Side-chain swaps in a nanobody against a Polaribacter HPt domain-containing protein

The target is an HPt domain-containing protein from Polaribacter, possibly a single domain of it: MEIEQILTSNVVDLTSIKSFFANDKDMLIQLIGVYLSDTLPRLETLKKSLVTVNYEDVRGICHFLKSSFGLMGVSCLDEVANLELLAKEEESEIIIKEKLNYILPICKESITEYQGILNKLEAL

The starting nanobody, numbered sequentially rather than by an antibody scheme, is: QLQLVESGGGLVQAGGSLRLSCTASGSFFNAGWFRQGPGKEREFVAYILFGAGKTYYADSVKGRFTISRDNAKNTLYLQMNSLKSEDTAVYYCAAIDEENPFRPVWGKGTRVTVSS

A model of the two together, with the target as the first chain:
């Protein structure tokens, strides 16, 4: 299976990754591995705010995700950017939790998708 | 639409140093340096993931090249030390536009020639 065939998805937009890194399997593995290792613990921390909102955690994690999602093609980037601002302004917990409930499933789907891509790249 | 302009390329002897600059016309998320040597495919050199502050380097340049940024000037840098003839290439800056994410933007490139 060629790298080009592995870099296909209906879940994430791989345009930037393919443009930048299509010829570098080792960099693709490293980048995706770091995405998974950095994002998973942050998503677990965000889930805690579904119980009681921690505004600094939400703000800081959304700041990180905004940058990552631009490269990684995760479709809720605009919603994450908006949530960062709402957390900075300490908007109501109801609004924060509503946004979290929207973005968290999308983030989890991206994790599953990139884990699949990583497994295929590592089998080359 | 985001525009990227590279500068700082030139002719340098092996063992020498150069500093490349990439000036952006606006805000961007992530950025990196890529290069294409004579008769070769374009390859990754260095990348900086802004929100996390993490930097990534190709094995061939680790320890010799340093990527950095100046957010106030919308400028990305590549410090290239201990240059080798194998580093001869056109160097490209690339970034993700904050206003149009998921779409890569590329500069026109700056030529670096390393003579022995």

All structures and binding effects described here are inferred by computation, and none has been measured.

The first round makes the swap N30S in the binder, where N30 forms hydrogen bonds with both the side chain and the backbone of target S67. The swap is predicted to stabilize the complex, and the variant becomes the parent, the design on which further swaps are made. S30 only grazes target S67 and L71, but binder L49 and I96 now pack against target L71, and binder Y56 reaches target L31. The smaller residue may let the nonpolar surfaces settle together, outweighing the lost hydrogen bonds and some lost packing at binder F102 and P104.

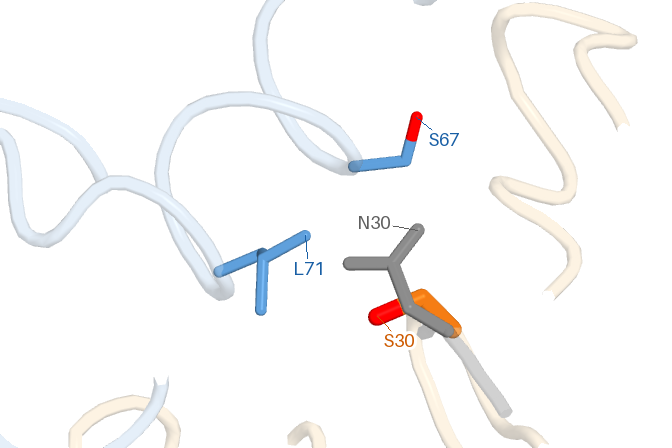
N30S beside target S67 and L71, with the old side chain in gray, the new one in orange and target residues in blue. Here and below, any dashes link polar atoms that lie close in one sampled model; some don't hold up in repeat predictions, and the text doesn't count them.

Round two tests A95T, at an alanine that makes only glancing contact with target F20. Predicted binding is essentially unchanged, and the parent stays. Threonine touches F20 just as lightly, so its extra atoms probably add little to the interface.

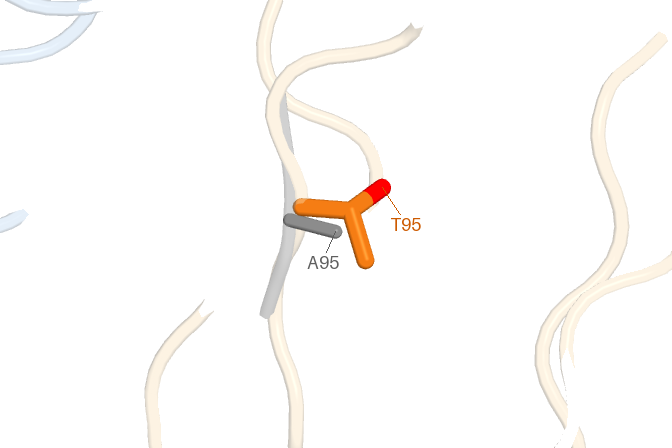
The A95T site, with no target residue near enough to be drawn.

Binder P101 rests against target L77, and round three changes it with P101K. The variant performs on a par with the parent in silico and is not kept. Lysine preserves the L77 contact and adds packing and a salt bridge with target D78, while binder W106 loses its hydrogen bond to target S19. Gains and losses may cancel, and an exposed salt bridge often yields little because both charges are already well solvated.

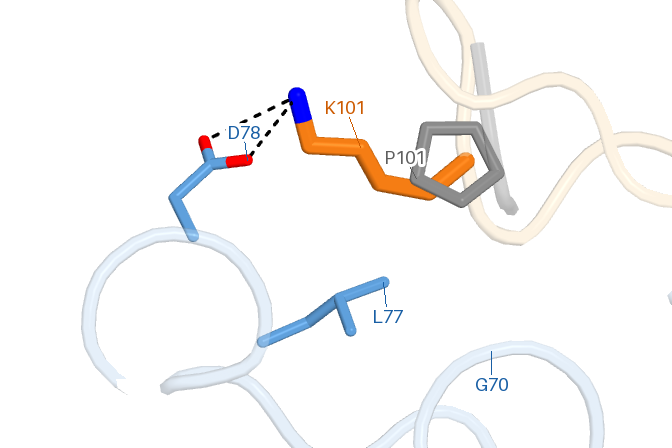
P101K with target G70, L77 and D78.

In round four, F29Y adds a hydroxyl to a binder ring that lies against target K66, S67 and L77. The result is a better predicted binder and becomes the parent. Tyrosine touches the same three residues, and binder F102 picks up a contact with target D13. These contacts do not clearly explain the gain, though a ring with a polar tip may suit a site that mixes polar and nonpolar groups.

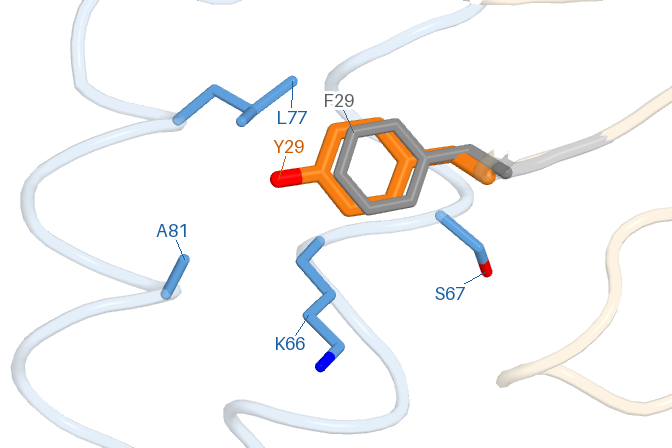
F29Y with target K66, S67, L77 and A81.

Round five introduces G51D at a glycine whose backbone forms a hydrogen bond with target S67. The swap is computed to be about neutral, so glycine stays. Aspartate packs against and hydrogen-bonds to target H63 and forms a salt bridge with target K66, but the backbone bond is gone. The new polar contacts may only repay that loss and the cost of stripping water from a carboxylate.

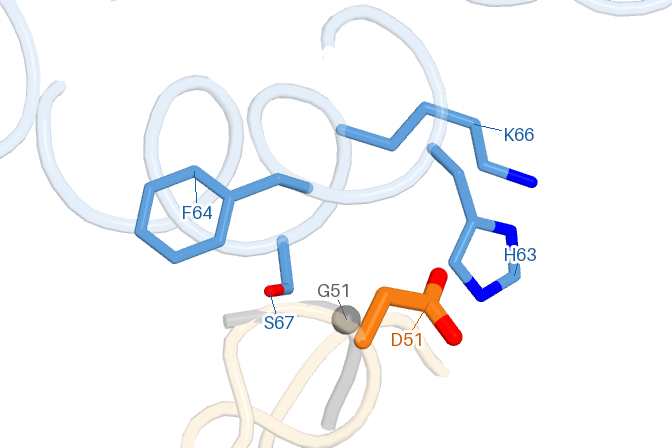
G51D with target H63, F64, K66 and S67.

Round six changes three binder aromatics with Y47D/Y56D/F102Y. In the parent, Y47 covers target F20, F21 and L71; Y56 lies along target M27, Q30, L31 and V34; and F102 meets target D13, G73, S75 and L77. The combination is predicted to impair binding severely and is discarded. No reliable bound arrangement emerges, so new contacts cannot be assigned. Placing two carboxylates against largely hydrophobic surfaces is a plausible cause, but the three effects cannot be separated.

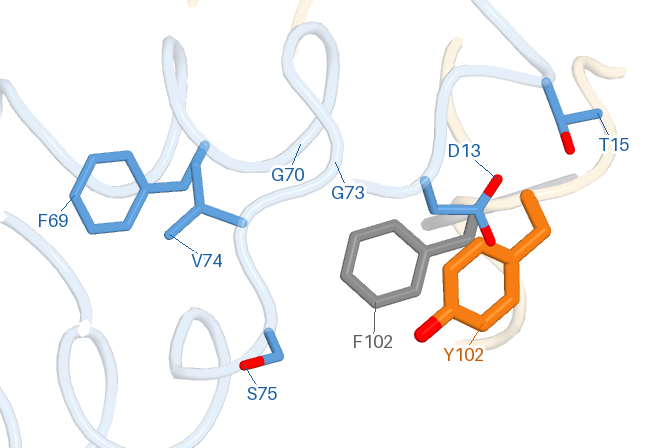
F102Y, with the variant laid onto the parent's pose, near target D13, G70, G73, V74 and S75.

Binder I96 sits among target F20, G70 and L71, and round seven replaces it through I96R. This variant underperforms the parent by a wide margin in silico and is dropped. Of those contacts, arginine keeps only G70. Binder F102 also leaves target L77, and binder W106 loses its bond to target S19. The likely difficulty is fitting a long, charged side chain into a nonpolar site with no acidic partner.

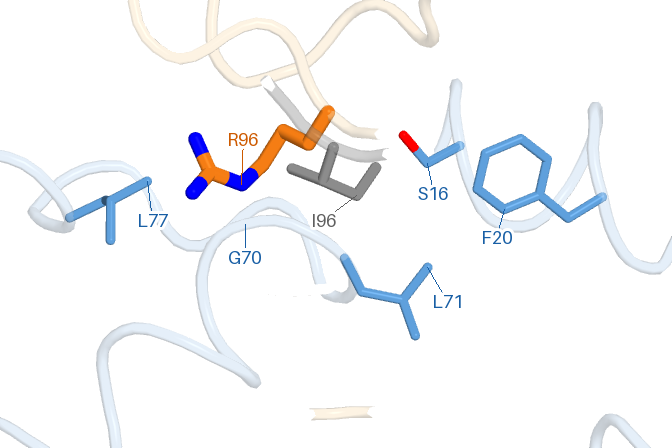
I96R with target S16, F20, G70, L71 and L77.

Round eight returns to the proline that contacts target L77, this time with P101N. The swap is computed to be unfavorable, and proline is retained. Asparagine gives up L77 and merely brushes target D13, while neighboring binder F102 loses target D13 and G73. Since lysine holds on to L77 and is tolerated, this position seems to need enough hydrocarbon to reach the leucine.

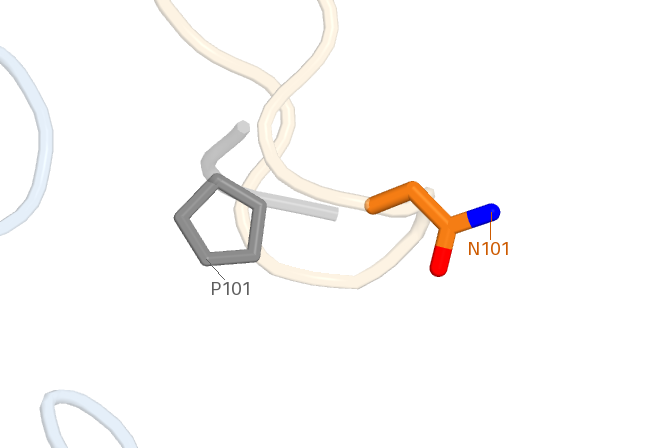
P101N, with the parent laid onto the new pose and no target residue near enough to be drawn.

Round nine combines F50R/Y56N/A95I. Binder F50 and A95 have only marginal contact with target S67 and F20, respectively, whereas binder Y56 packs against target M27, Q30, L31 and V34. The variant is a far poorer predicted binder and is set aside. It cannot be placed on the target with confidence. Y56 is also replaced in round six, which suggests that its ring matters, although neither round isolates it.

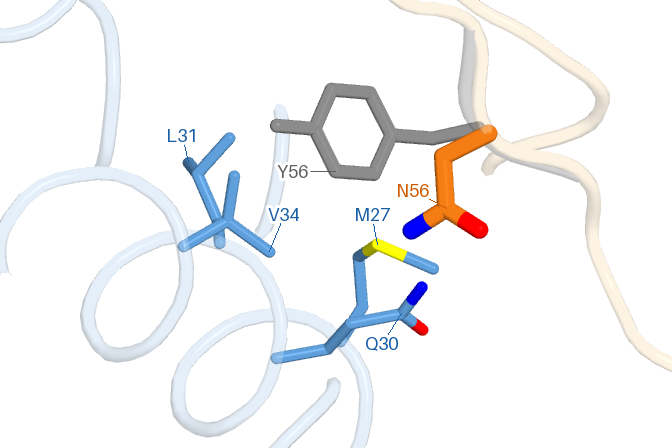
Y56N, with the variant laid onto the parent's pose, beside target M27, Q30, L31 and V34.

In round ten, I96L exchanges the isoleucine touching target F20, G70 and L71 for its isomer. The computed stability of the complex hardly moves, and the parent stands. Leucine keeps all three contacts and adds target S16. Elsewhere, binder R103 gains a salt bridge with target D13, and binder W106 loses its bond to target S19. Set beside the arginine result, this suggests that nonpolar character matters more here than the position of the branch.

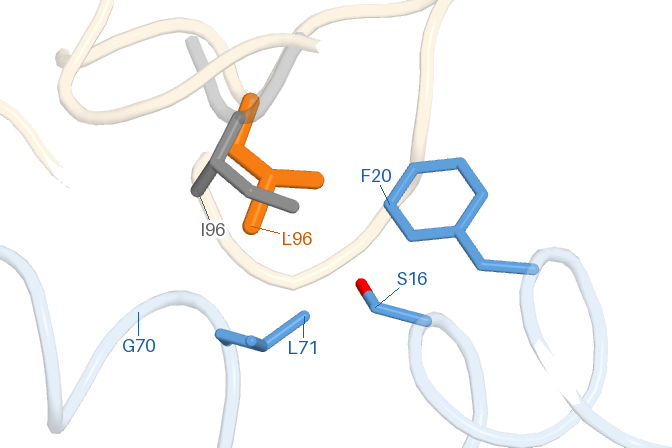
I96L with target S16, F20, G70 and L71.

Round eleven applies Y29S to the tyrosine lying against target K66, S67 and L77. The swap is predicted to destabilize the complex and is not carried forward. Serine retains only a faint contact with S67, and added packing by binder F102 and P104 does not compensate. Both phenylalanine and tyrosine span this patch, so the ring appears to supply something that a hydroxyl alone cannot.

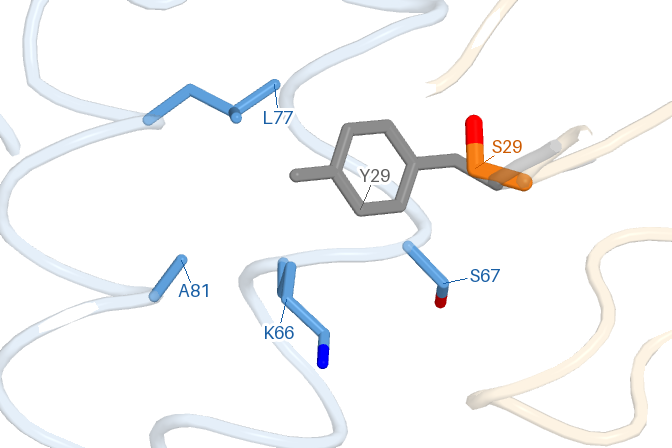
Y29S with target K66, S67, L77 and A81.

Round twelve makes L49S/P101I/P104H. In the parent, L49 contacts target L71, P101 contacts target L77, and P104 rests on target S16 and F20. Together the swaps are computed to be strongly unfavorable, leaving the parent in place. The nanobody now binds the modelled target in a different orientation, with S49 just reaching target D24, I101 against target M27, Q30, L31 and V34, and H104 on target F20. Removing two prolines may reshape the loop while serine gives up a hydrophobic contact, but no single swap can be blamed.

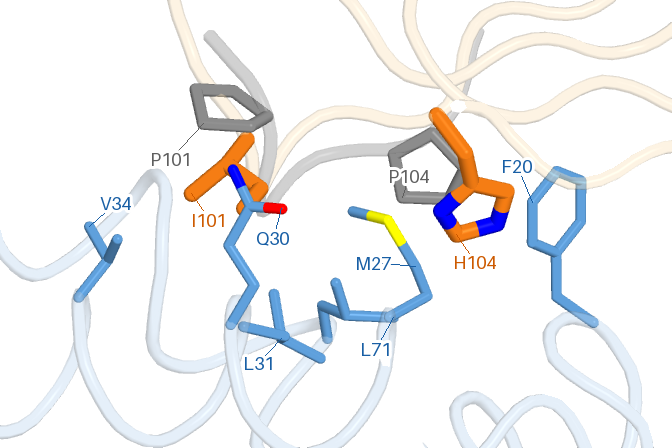
P101I and P104H, with the parent laid onto the new pose, among target F20, M27, Q30, L31, V34 and L71.

The swaps of round thirteen are F50S/A52V/I96Y. Binder F50 skims target S67, binder A52 packs against target F64 and makes a backbone hydrogen bond to target S67, and binder I96 touches target F20, G70 and L71. The set is predicted to destabilize the complex greatly and is rejected. The bound geometry is too uncertain for contacts to be read. Crowding by the larger residues at 52 and 96 is one possible reason, though their separate effects are unknown.

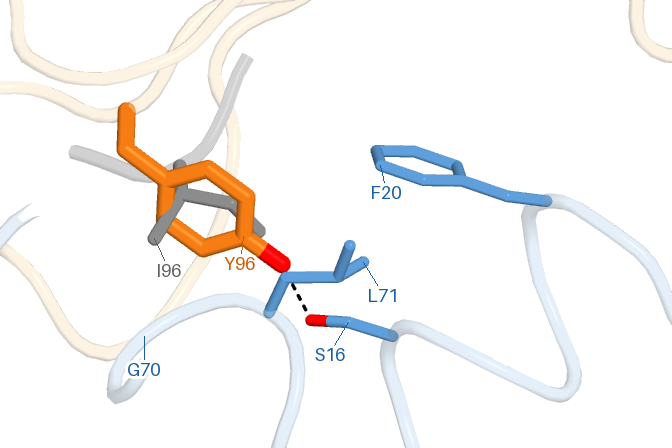
I96Y with target S16, F20, G70 and L71.

Round fourteen brings together F50L/I96V/R103N. Again F50 skims target S67 and I96 touches target F20, G70 and L71, while binder R103 has no persistent partner on the target. This variant outperforms the parent in silico and takes its place. L50 still only skims S67, V96 keeps just G70, N103 has no lasting contact, and binder L49 gains target S67. The contacts do not account for the improvement. A subtle change in loop fit is possible, and the credit belongs to the three swaps as a set.

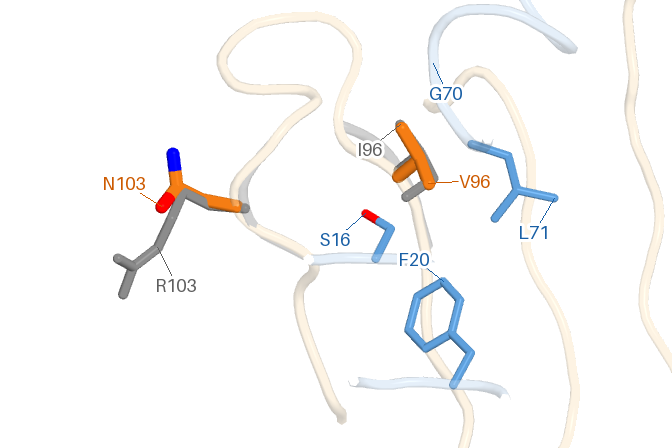
I96V and R103N with target S16, F20, G70 and L71.

Binder K54 packs against target V34 and forms a salt bridge with target D38, and round fifteen tests K54R. No appreciable change in binding is predicted, so lysine remains. Arginine reproduces both contacts, which suggests that either long, positively charged side chain can serve.

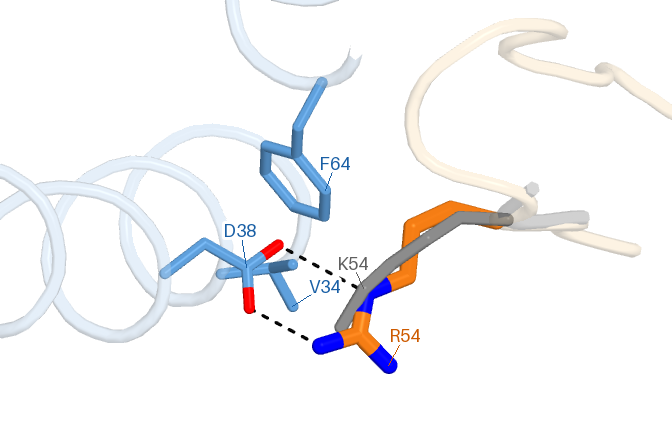
K54R with target V34, D38 and F64.

Round sixteen makes P104N, at a proline that in the current parent lies against target T15, S16 and F20. The swap is predicted to impair binding and is not adopted. Asparagine hydrogen-bonds to S16 and still touches F20, but loses T15. Binder R42 gains a backbone hydrogen bond with target N23, while binder F34 loses target F21. The added bonds probably cannot replace the packing and backbone restraint that proline provides.

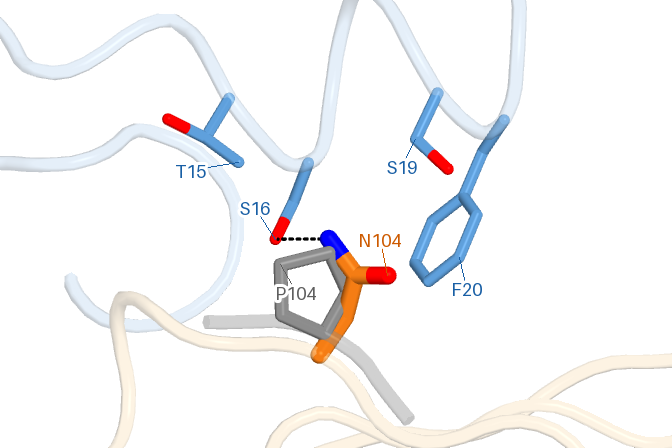
P104N with target T15, S16, S19 and F20.

The best design overall is the parent established in round fourteen, which carries F29Y/N30S/F50L/I96V/R103N. It is a far better predicted binder than the starting nanobody, and its interface is modelled with confidence. Its sequence is: QLQLVESGGGLVQAGGSLRLSCTASGSFYSAGWFRQGPGKEREFVAYILLGAGKTYYADSVKGRFTISRDNAKNTLYLQMNSLKSEDTAVYYCAAVDEENPFNPVWGKGTRVTVSS

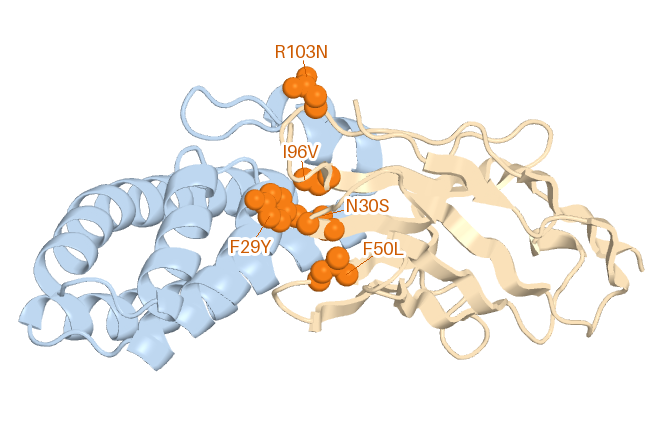
The whole final complex, with the target in pale blue, the binder in pale orange and the side chains that differ from the start as orange spheres.

Against this target, the predictions favor aromatic and aliphatic side chains spread over a largely nonpolar helical surface. Target F20 and F21 form a hub for binder F34, F44, Y47, A94, P104 and W106. Binder Y56 covers target M27, L31 and V34, binder Y47 and L49 share target L71, and binder F102 lies across target D13, G70, G73 and L77. Polar contacts supplement this packing: the backbone at binder G51 and A52 bonds to target S67, and lysine or arginine at binder position 54 pairs with target D38.

At the other binder positions explored, the predictions favor a ring at 29, preferably tyrosine, serine over asparagine at 30, and a modest aliphatic residue at 96, with valine supported only in company with L50 and N103. They also favor a residue at 101 that reaches target L77, and proline at 104. Extra salt bridges bring no clear computed gain. The changes to avoid are arginine at 96, short polar residues at 29, 101 or 104 and, on the less direct evidence of combined swaps, added bulk at 52 and 96 or loss of the rings at 47 and 56.